Student: The target is an acetyltransferase from Bacteroidales, with this sequence: MKLSRIKKLIFLHLQHLPMKSRGWRPTLCKWGGVNIKCPKKTFIGEDVIFDTNYPEDIVIEEGVRLTVGVRIVTHFMNPKTGSYDRGQVHVGKGAYIGMGTMVVKPVTIGEGAIVGAGAIVTKDIPSNEVWAGNPARFIRKR

The starting design is a 63-residue minibinder: MKKEKEIERKAKLFRIFDYEELEKLAKAVAEFAKETDDPYEKKMTLFFLKQVLEIMEEKAKNN

Modelled complex:
């Protein structure tokens, strides 16, 4: 379905309704412009917030779990110019993103990675690693 | 119910969608209703579908 920007924003607003976290909410987010590869195999918890300016810069592979309150930003104001920079956030297959995590830089979160609750992600996270904290740092291999 | 009233209120935003877009949305929502085993999720999904179908009917009457 090709949608205008305002119609996509409606879906990004409506995904906050008390909807089924697997399949249903991810489908609303996909219609809202988030690049969700397989909504039926994606979990998006309540209060997850995606960047509304450039939702297509957020790529979510199958098997990903974005738990309650995760926030993903893909545009950044350059304080010297006042212009916005864009960057992609890519969440690899099967990655688990703990509740309340904020992704605040363009990063790749590798396949099977685990991000601890409340983390502030500023760097790429390799596949099958566990990272946590503010800023998120390596804890262990899975 | 509080959640039903929220759905009803927010569903009014679909009035800016055209009939074909609403038809595609309604089909997808109906599929979710068939696939869910949870009675509460099914009830809420069908209530959402009802709101979409009512707006589709309104658009058909105005054409």
């Amino acid at each position: 379905m090709k949608l205008s920007r305002i119609k996509k924003l409606i879906f990004l607003h409506l995904q906050h309704l008390p909807m089924k976290s697997r399949g249903w909410r991810p489908t609303l987010c996909k219609w809202g412009g988030v690049n969700i590869k397989c909504p039926k195999k994606t979990f998006i918890g309540e209060d997850v917030i995606f960047d509304t300016n450039y939702p297509e810069d957020i790529v979510i592979e199958e098997g990903v779990r974005l738990t309650v309150g995760v926030r993903i930003v893909t545009h950044f104001m350059n304080p010297k110019t006042g212009s916005y920079d864009r960057g992609q956030v890519h969440v690899g297959k099967g990655a688990y993103i703990g509740m309340g995590t904020m992704v605040v830089k363009p990063v790749t979160i590798g396949e099977g990675a685990i991000v601890g609750a409340g983390a502030i992600v500023t760097k790429d996270i390799p596949s099958n690693e566990v990272w946590a904290g503010n800023p998120a740092r390596f804890i262990r291999k899975r | 119910m509080k959640k039903e009233k929220e759905i009803e209120r927010k569903a009014k935003l679909f009035r800016i969608f055209d009939y074909e877009e609403l038809e595609k949305l309604a089909k997808a929502v109906a599929e979710f209703a068939k696939e869910t085993d949870d009675p509460y999720e099914k009830k809420m999904t069908l209530f959402f579908l009802k709101q979409v179908l009512e707006i589709m009917e309104e658009k058909a009457k105005n054409n």

Where do the two meet?

Tutor: The binder's three helices cover a largely hydrophobic patch that includes target Ile10, Phe11, Leu14, Trp24 and Trp31. Target Lys7 offers a positive charge, and the target loop from Leu17 to Gly23 offers both packing and hydrogen bonds. All structures and binding changes here are computational predictions, not experimental observations.

Student: Each mutant builds on the incumbent, the best design so far. What comes of changing binder Asp18 to Glu and Glu41 to Gln?

Tutor: The predicted effect is positive, and this becomes the incumbent. Loop residue 18 only grazes target Lys7 either way. In helix 3, Glu41 rests against target Lys20, whereas Gln41 hydrogen-bonds to its backbone, which may explain the gain.

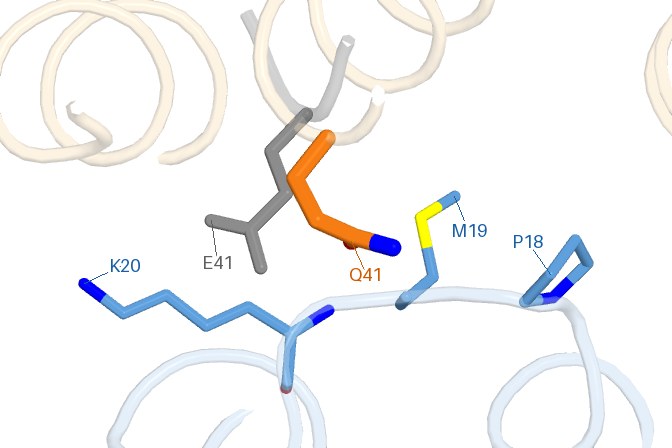
Glu41 to Gln near target Pro18, Met19 and Lys20, with the old side chain gray, the new one orange and target residues blue. Only one of the repeated predictions is pictured each time, with dashes for its possible hydrogen bonds; some don't hold up in repeat predictions, and the text doesn't count them.

Student: What about Gln41 to Asp with Thr45 to Phe?

Tutor: The modelled interaction gets much stronger, so both edits stay. Thr45 hardly reaches target Trp24, but Phe45 lies against it and target Met19 and Ser21. Asp41 keeps the backbone bond, meets target Met19 and adds hydrogen bonds to target Ser21. Aromatic packing and polar anchoring probably both contribute.

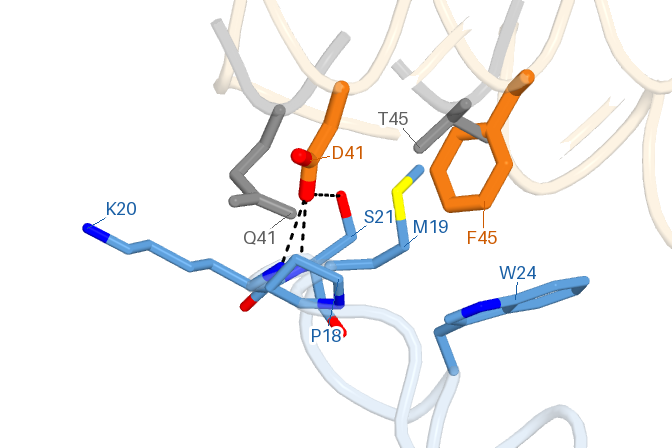
Gln41 to Asp and Thr45 to Phe beside target Met19, Lys20, Ser21 and Trp24.

Student: In helix 2, how do Leu25 to Met and Phe32 to Leu fare?

Tutor: Computed binding goes down sharply, and the incumbent stands. Met25 keeps target Phe11 but loses target Trp31, while Leu32 keeps target Gly23 but loses target Trp24 and Thr27. Uncovering the tryptophans is a plausible cost.

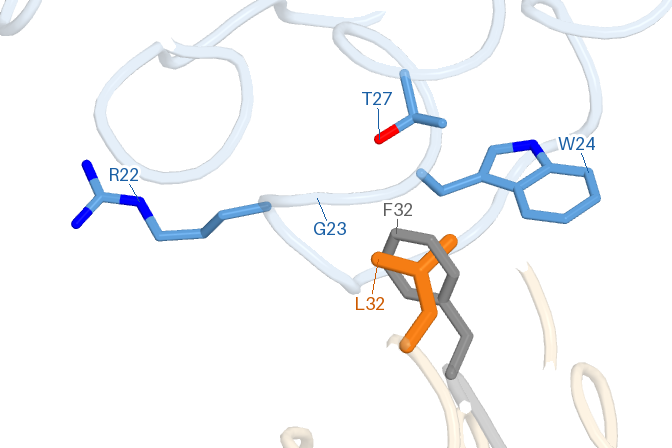
Phe32 to Leu with target Gly23, Trp24 and Thr27.

Student: And Phe14 to Leu with Met44 to Asn?

Tutor: The pair is predicted to be beneficial and is carried forward. In helix 1, Phe14 contacts target Ile10, Phe11 and Leu14, and its replacement retains only the last. Asn44, like methionine, sits against target Met19. Binder Ile7 gains target Leu17 and Pro18, but other contacts vanish, so the reason is unclear.

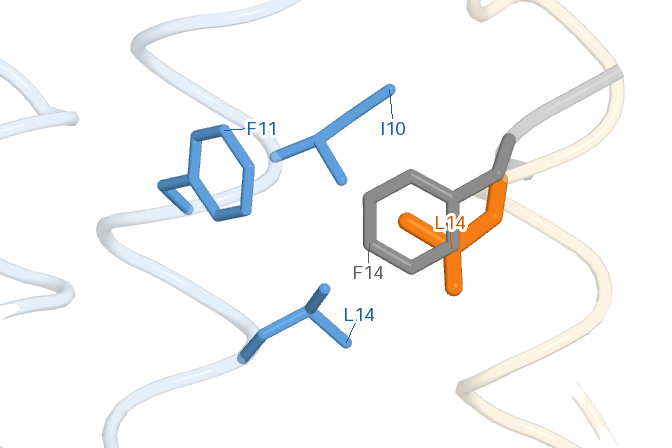
Phe14 to Leu beside target Ile10, Phe11 and Leu14.

Student: What happens with Glu21 to Asp and Asp41 to Pro?

Tutor: The modelled interaction gets weaker, so neither is kept. In helix 2, Glu21 touches target Leu3 and forms a salt bridge with target Lys7; the shorter Asp21 meets target Met1 instead. Proline's side chain cannot make Asp41's hydrogen bonds to the target backbone. Either loss could matter.

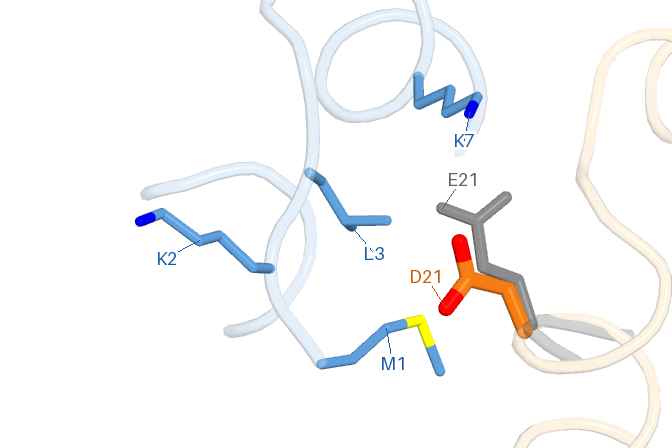
Glu21 to Asp near target Met1, Leu3 and Lys7.

Student: How about Glu21 to Asn with Phe32 to Leu?

Tutor: This mutant is predicted to be strongly deleterious and is dropped. It has no reliable placement on the target, so its contacts are unknown. It removes both the charge paired with target Lys7 and the ring against target Gly23 and Trp24, perhaps loosening separate anchors.

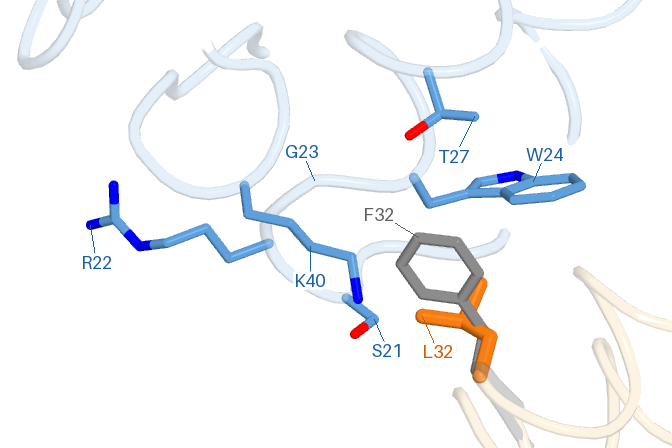
Phe32 to Leu, overlaid on the incumbent's pose, with target Gly23, Trp24 and Thr27.

Student: What of Ile16 to Val, Phe17 to Ile and Glu21 to Lys?

Tutor: The predicted effect is strongly negative, leaving the incumbent in place. No trustworthy pose emerges. In the incumbent, Ile16 touches target Ile10, and loop residue Phe17 covers target Lys7, Ile10 and Phe11. Smaller side chains may loosen that packing, and Lys21 could repel target Lys7.

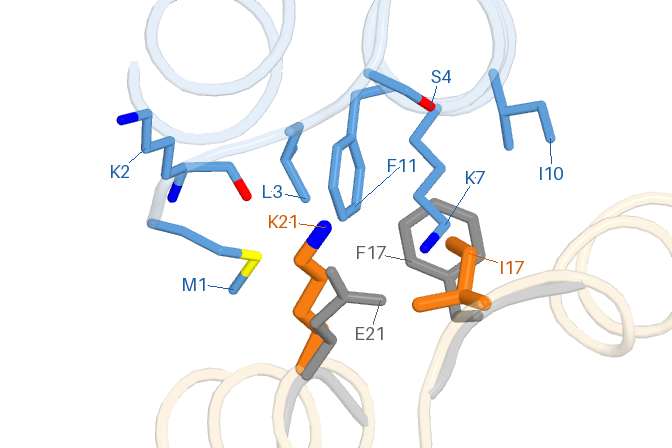
Phe17 to Ile and Glu21 to Lys, overlaid on the incumbent's pose, near target Lys7, Ile10 and Phe11.

Student: And Glu35 to Gln, Asn44 to Val and Phe45 to Leu?

Tutor: Together they are predicted to be neutral, so the incumbent stays. Gln35 gives up a salt bridge to target Lys40, and Val44 still meets target Met19. Leu45 keeps target Trp24 while trading target Met19 and Ser21 for Lys20. That salt bridge seems dispensable, though new contacts elsewhere may compensate.

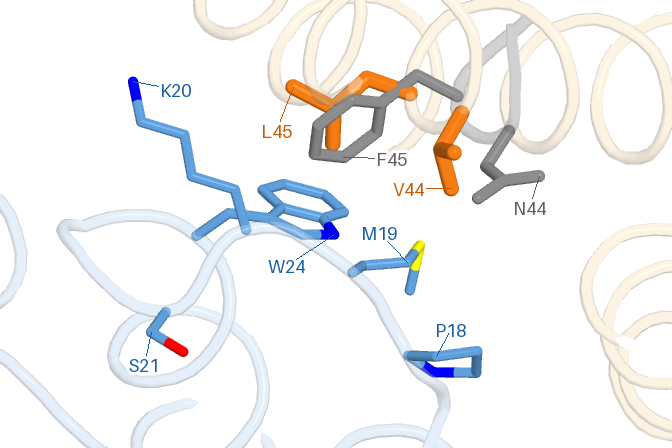
Phe45 to Leu and Asn44 to Val beside target Met19, Lys20 and Trp24.

Student: What follows from Glu21 to Ser and Phe45 to Ile?

Tutor: Computed binding drops steeply, and both are discarded. Ser21 scarcely reaches target Lys7, and Ile45 holds target Met19 but loses target Ser21 and Trp24. Binder Glu18 picks up a salt bridge to target Lys7, apparently too little to make up the difference.

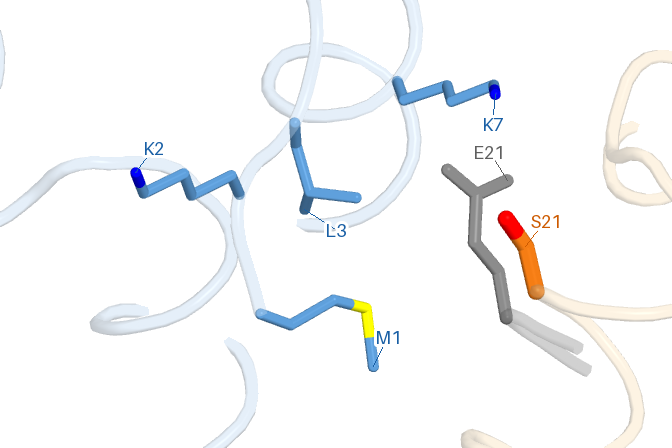
Glu21 to Ser with target Leu3 and Lys7.

Student: How do Met1 to Ser, Lys3 to Asp and Ala28 to Thr do?

Tutor: They are predicted to be helpful, giving a new incumbent. Their own partners are unchanged: residue 1 has no stable one, residue 3 meets target Pro18, and residue 28 meets target Trp31. Binder Thr36 and Asp41 regain hydrogen bonds to target Ser21, so the benefit may be indirect, and no single edit can be credited.

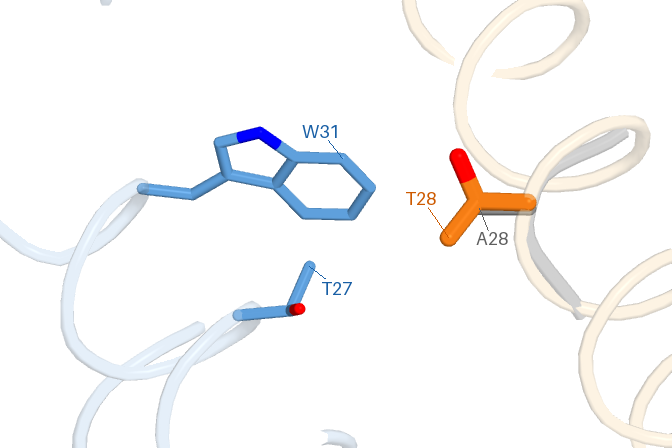
Ala28 to Thr beside target Thr27 and Trp31.

Student: What about Asp3 to Asn with Phe17 to Met?

Tutor: The modelled interaction gets much weaker, and the incumbent holds. The mutant's placement is too uncertain to read contacts. Asp3 normally touches target Pro18, but I suspect the larger problem is that flexible methionine poorly replaces the ring against target Lys7, Ile10 and Phe11.

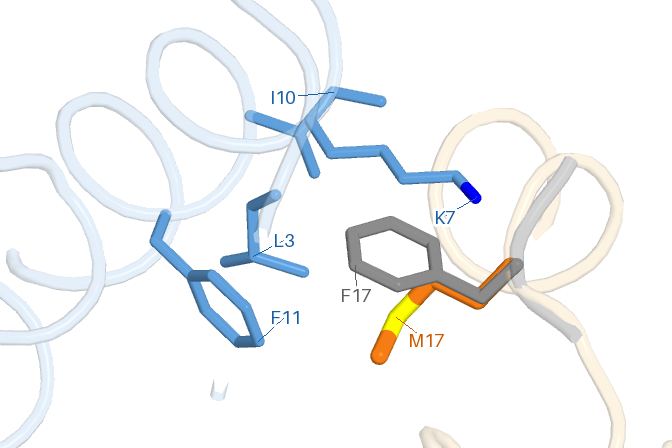
Phe17 to Met, overlaid on the incumbent's pose, with target Lys7, Ile10 and Phe11.

Student: And Phe17 to Ile with Glu18 to Asp?

Tutor: That pair is predicted to be very harmful and is set aside. Ile17 keeps target Ile10 but shifts from target Lys7 and Phe11 to Leu3 and Ile6. Residue 18 now brushes target Leu3 instead of Lys7. Isoleucine branches close to the backbone, which may fit this spot badly.

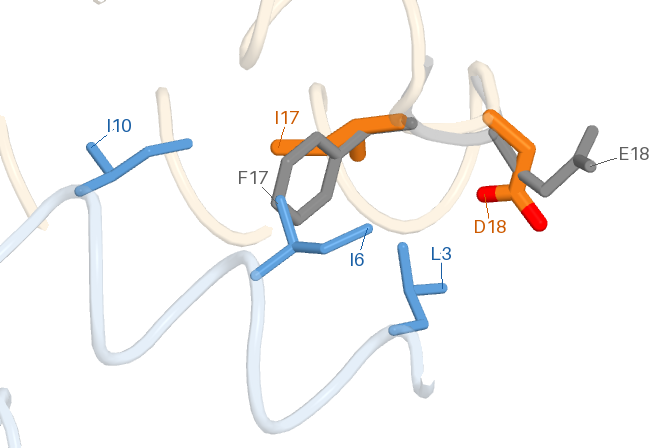
Phe17 to Ile and Glu18 to Asp near target Leu3, Ile6 and Ile10, with the old binder overlaid on the new pose.

Student: What do Glu35 to Asp and Lys43 to Arg do?

Tutor: Computed binding is about unchanged, so neither is adopted. Glu35 only skims target Lys40 in this incumbent, and Asp35 has no lasting contact. Nor does residue 43, before or after. Both edits preserve charge at positions that appear peripheral.

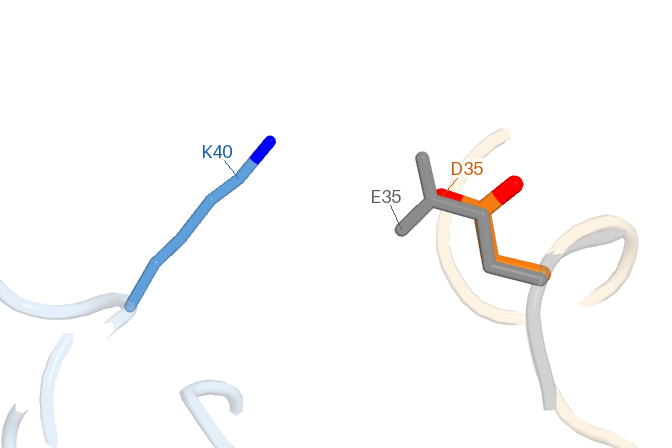
Glu35 to Asp near target Lys40.

Student: How about Phe17 to Leu and Phe45 to Leu?

Tutor: They are predicted to be harmless, though without a gain the incumbent remains. Leu17 loses target Ile10 but keeps target Lys7 and Phe11; Leu45 loses target Ser21 but keeps target Met19 and Trp24. Neither position seems to need an aromatic ring if a suitably shaped hydrophobic side chain reaches those partners.

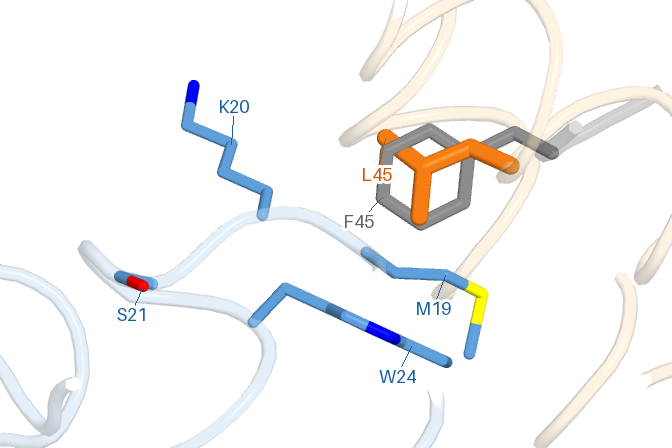
Phe45 to Leu beside target Met19, Ser21 and Trp24.

Student: What comes of Glu6 to Lys with Thr28 to Asp?

Tutor: The predicted effect is negative and large, so both are rejected. Residue 6, in helix 1, stays at the fringe of target His16, Leu17 and Pro18. Asp28 loses most of threonine's packing on target Trp31, and hydrogen bonds to target Ser21 disappear elsewhere. A carboxylate is probably costly beside that hydrophobic ring.

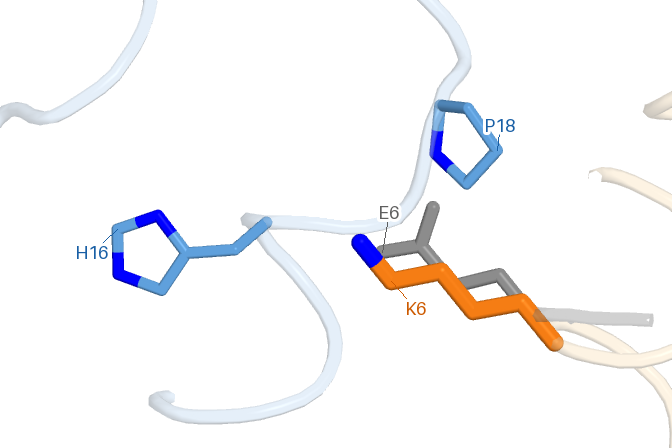
Glu6 to Lys near target His16 and Pro18.

Student: And Glu21 to Tyr with Lys24 to Ser?

Tutor: Computed binding goes far down, and the incumbent is retained. There is no dependable pose to inspect. Tyrosine cannot reproduce the salt bridge to target Lys7, and serine may be too short to replace Lys24 against target Met1.

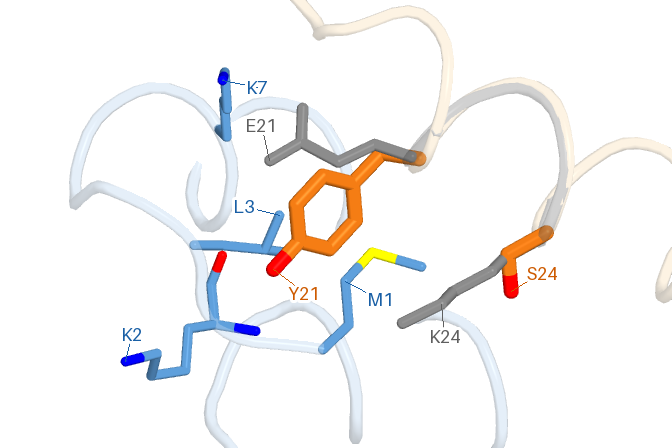
Glu21 to Tyr and Lys24 to Ser, overlaid on the incumbent's pose, with target Met1, Leu3 and Lys7.

Student: What happens with Glu21 to Asp, Lys24 to Ile and Thr28 to Tyr?

Tutor: This mutant is predicted to be deleterious and is not kept. Ile24 preserves the contact with target Met1, and Tyr28 that with target Trp31. Asp21 retains target Met1 but loses target Leu3 and Lys7, suggesting that the salt bridge needs glutamate's reach as well as its charge.

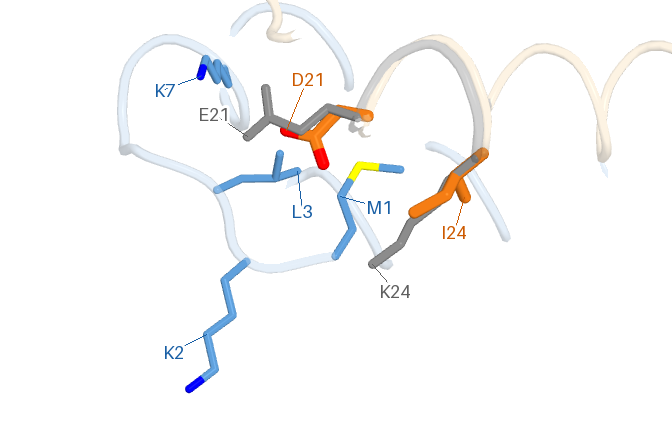
Glu21 to Asp and Lys24 to Ile near target Met1, Leu3 and Lys7.

Student: How do Lys10 to Gly and Phe17 to Gln fare?

Tutor: The modelled interaction gets far weaker, so neither survives. The binder cannot be placed with confidence. Glycine removes a side chain lying along target His13, Leu14 and Leu17 and may destabilize helix 1, while polar glutamine probably suits target Ile10 and Phe11 poorly.

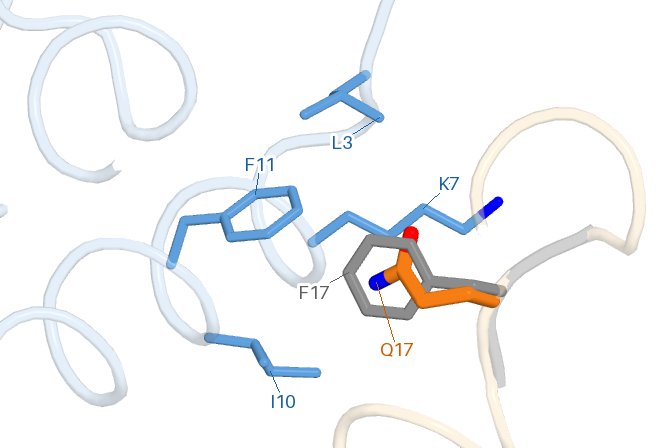
Phe17 to Gln, overlaid on the incumbent's pose, beside target Lys7, Ile10 and Phe11.

Student: Which design is best overall?

Tutor: It is the standing incumbent: SKDEKEIERKAKLLRIFEYEELEKLAKTVAEFAKETDDPYDKKNFLFFLKQVLEIMEEKAKNN

Relative to the start, it carries Met1 to Ser, Lys3 to Asp, Phe14 to Leu, Asp18 to Glu, Ala28 to Thr, Glu41 to Asp, Met44 to Asn and Thr45 to Phe. Its predicted binding is much stronger, and its interface is modelled with confidence.

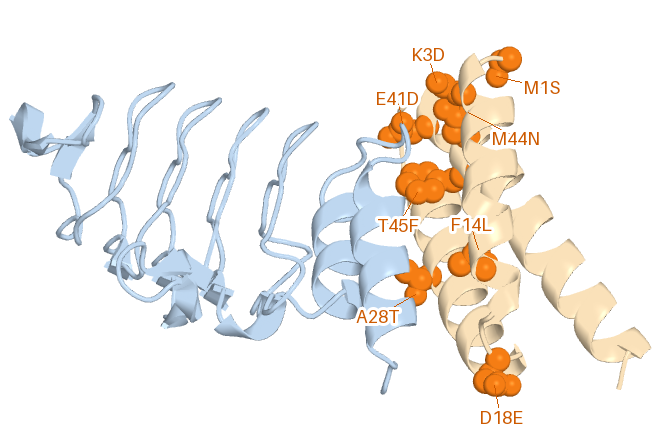
The final complex, with the target pale blue, the binder pale orange and side chains that differ from the start as orange spheres.

Student: So what does this target want from a binder?

Tutor: The predictions favor hydrophobic coverage held between polar anchors, although the edits come in groups, so each position's role is inferred. One anchor is binder Glu21, long enough to pair with target Lys7. The other is binder Asp41, hydrogen-bonding to the target loop at Lys20 and Ser21.

For packing, they favor Phe or Leu at binder position 17, against target Lys7 and Phe11, and at position 45, against target Trp24. They also favor keeping binder Phe32 on target Trp24, with binder Leu25 and an uncharged residue such as Thr28 on target Trp31. Binder positions 35, 43 and 44 look more forgiving.

They argue against shortening, neutralizing or reversing the charge of Glu21, and against Ile, Met or Gln at 17. Asp at 28, Leu at 32, Pro at 41 and Ile at 45 also look best avoided, as each appears only in mutants with weaker predicted binding.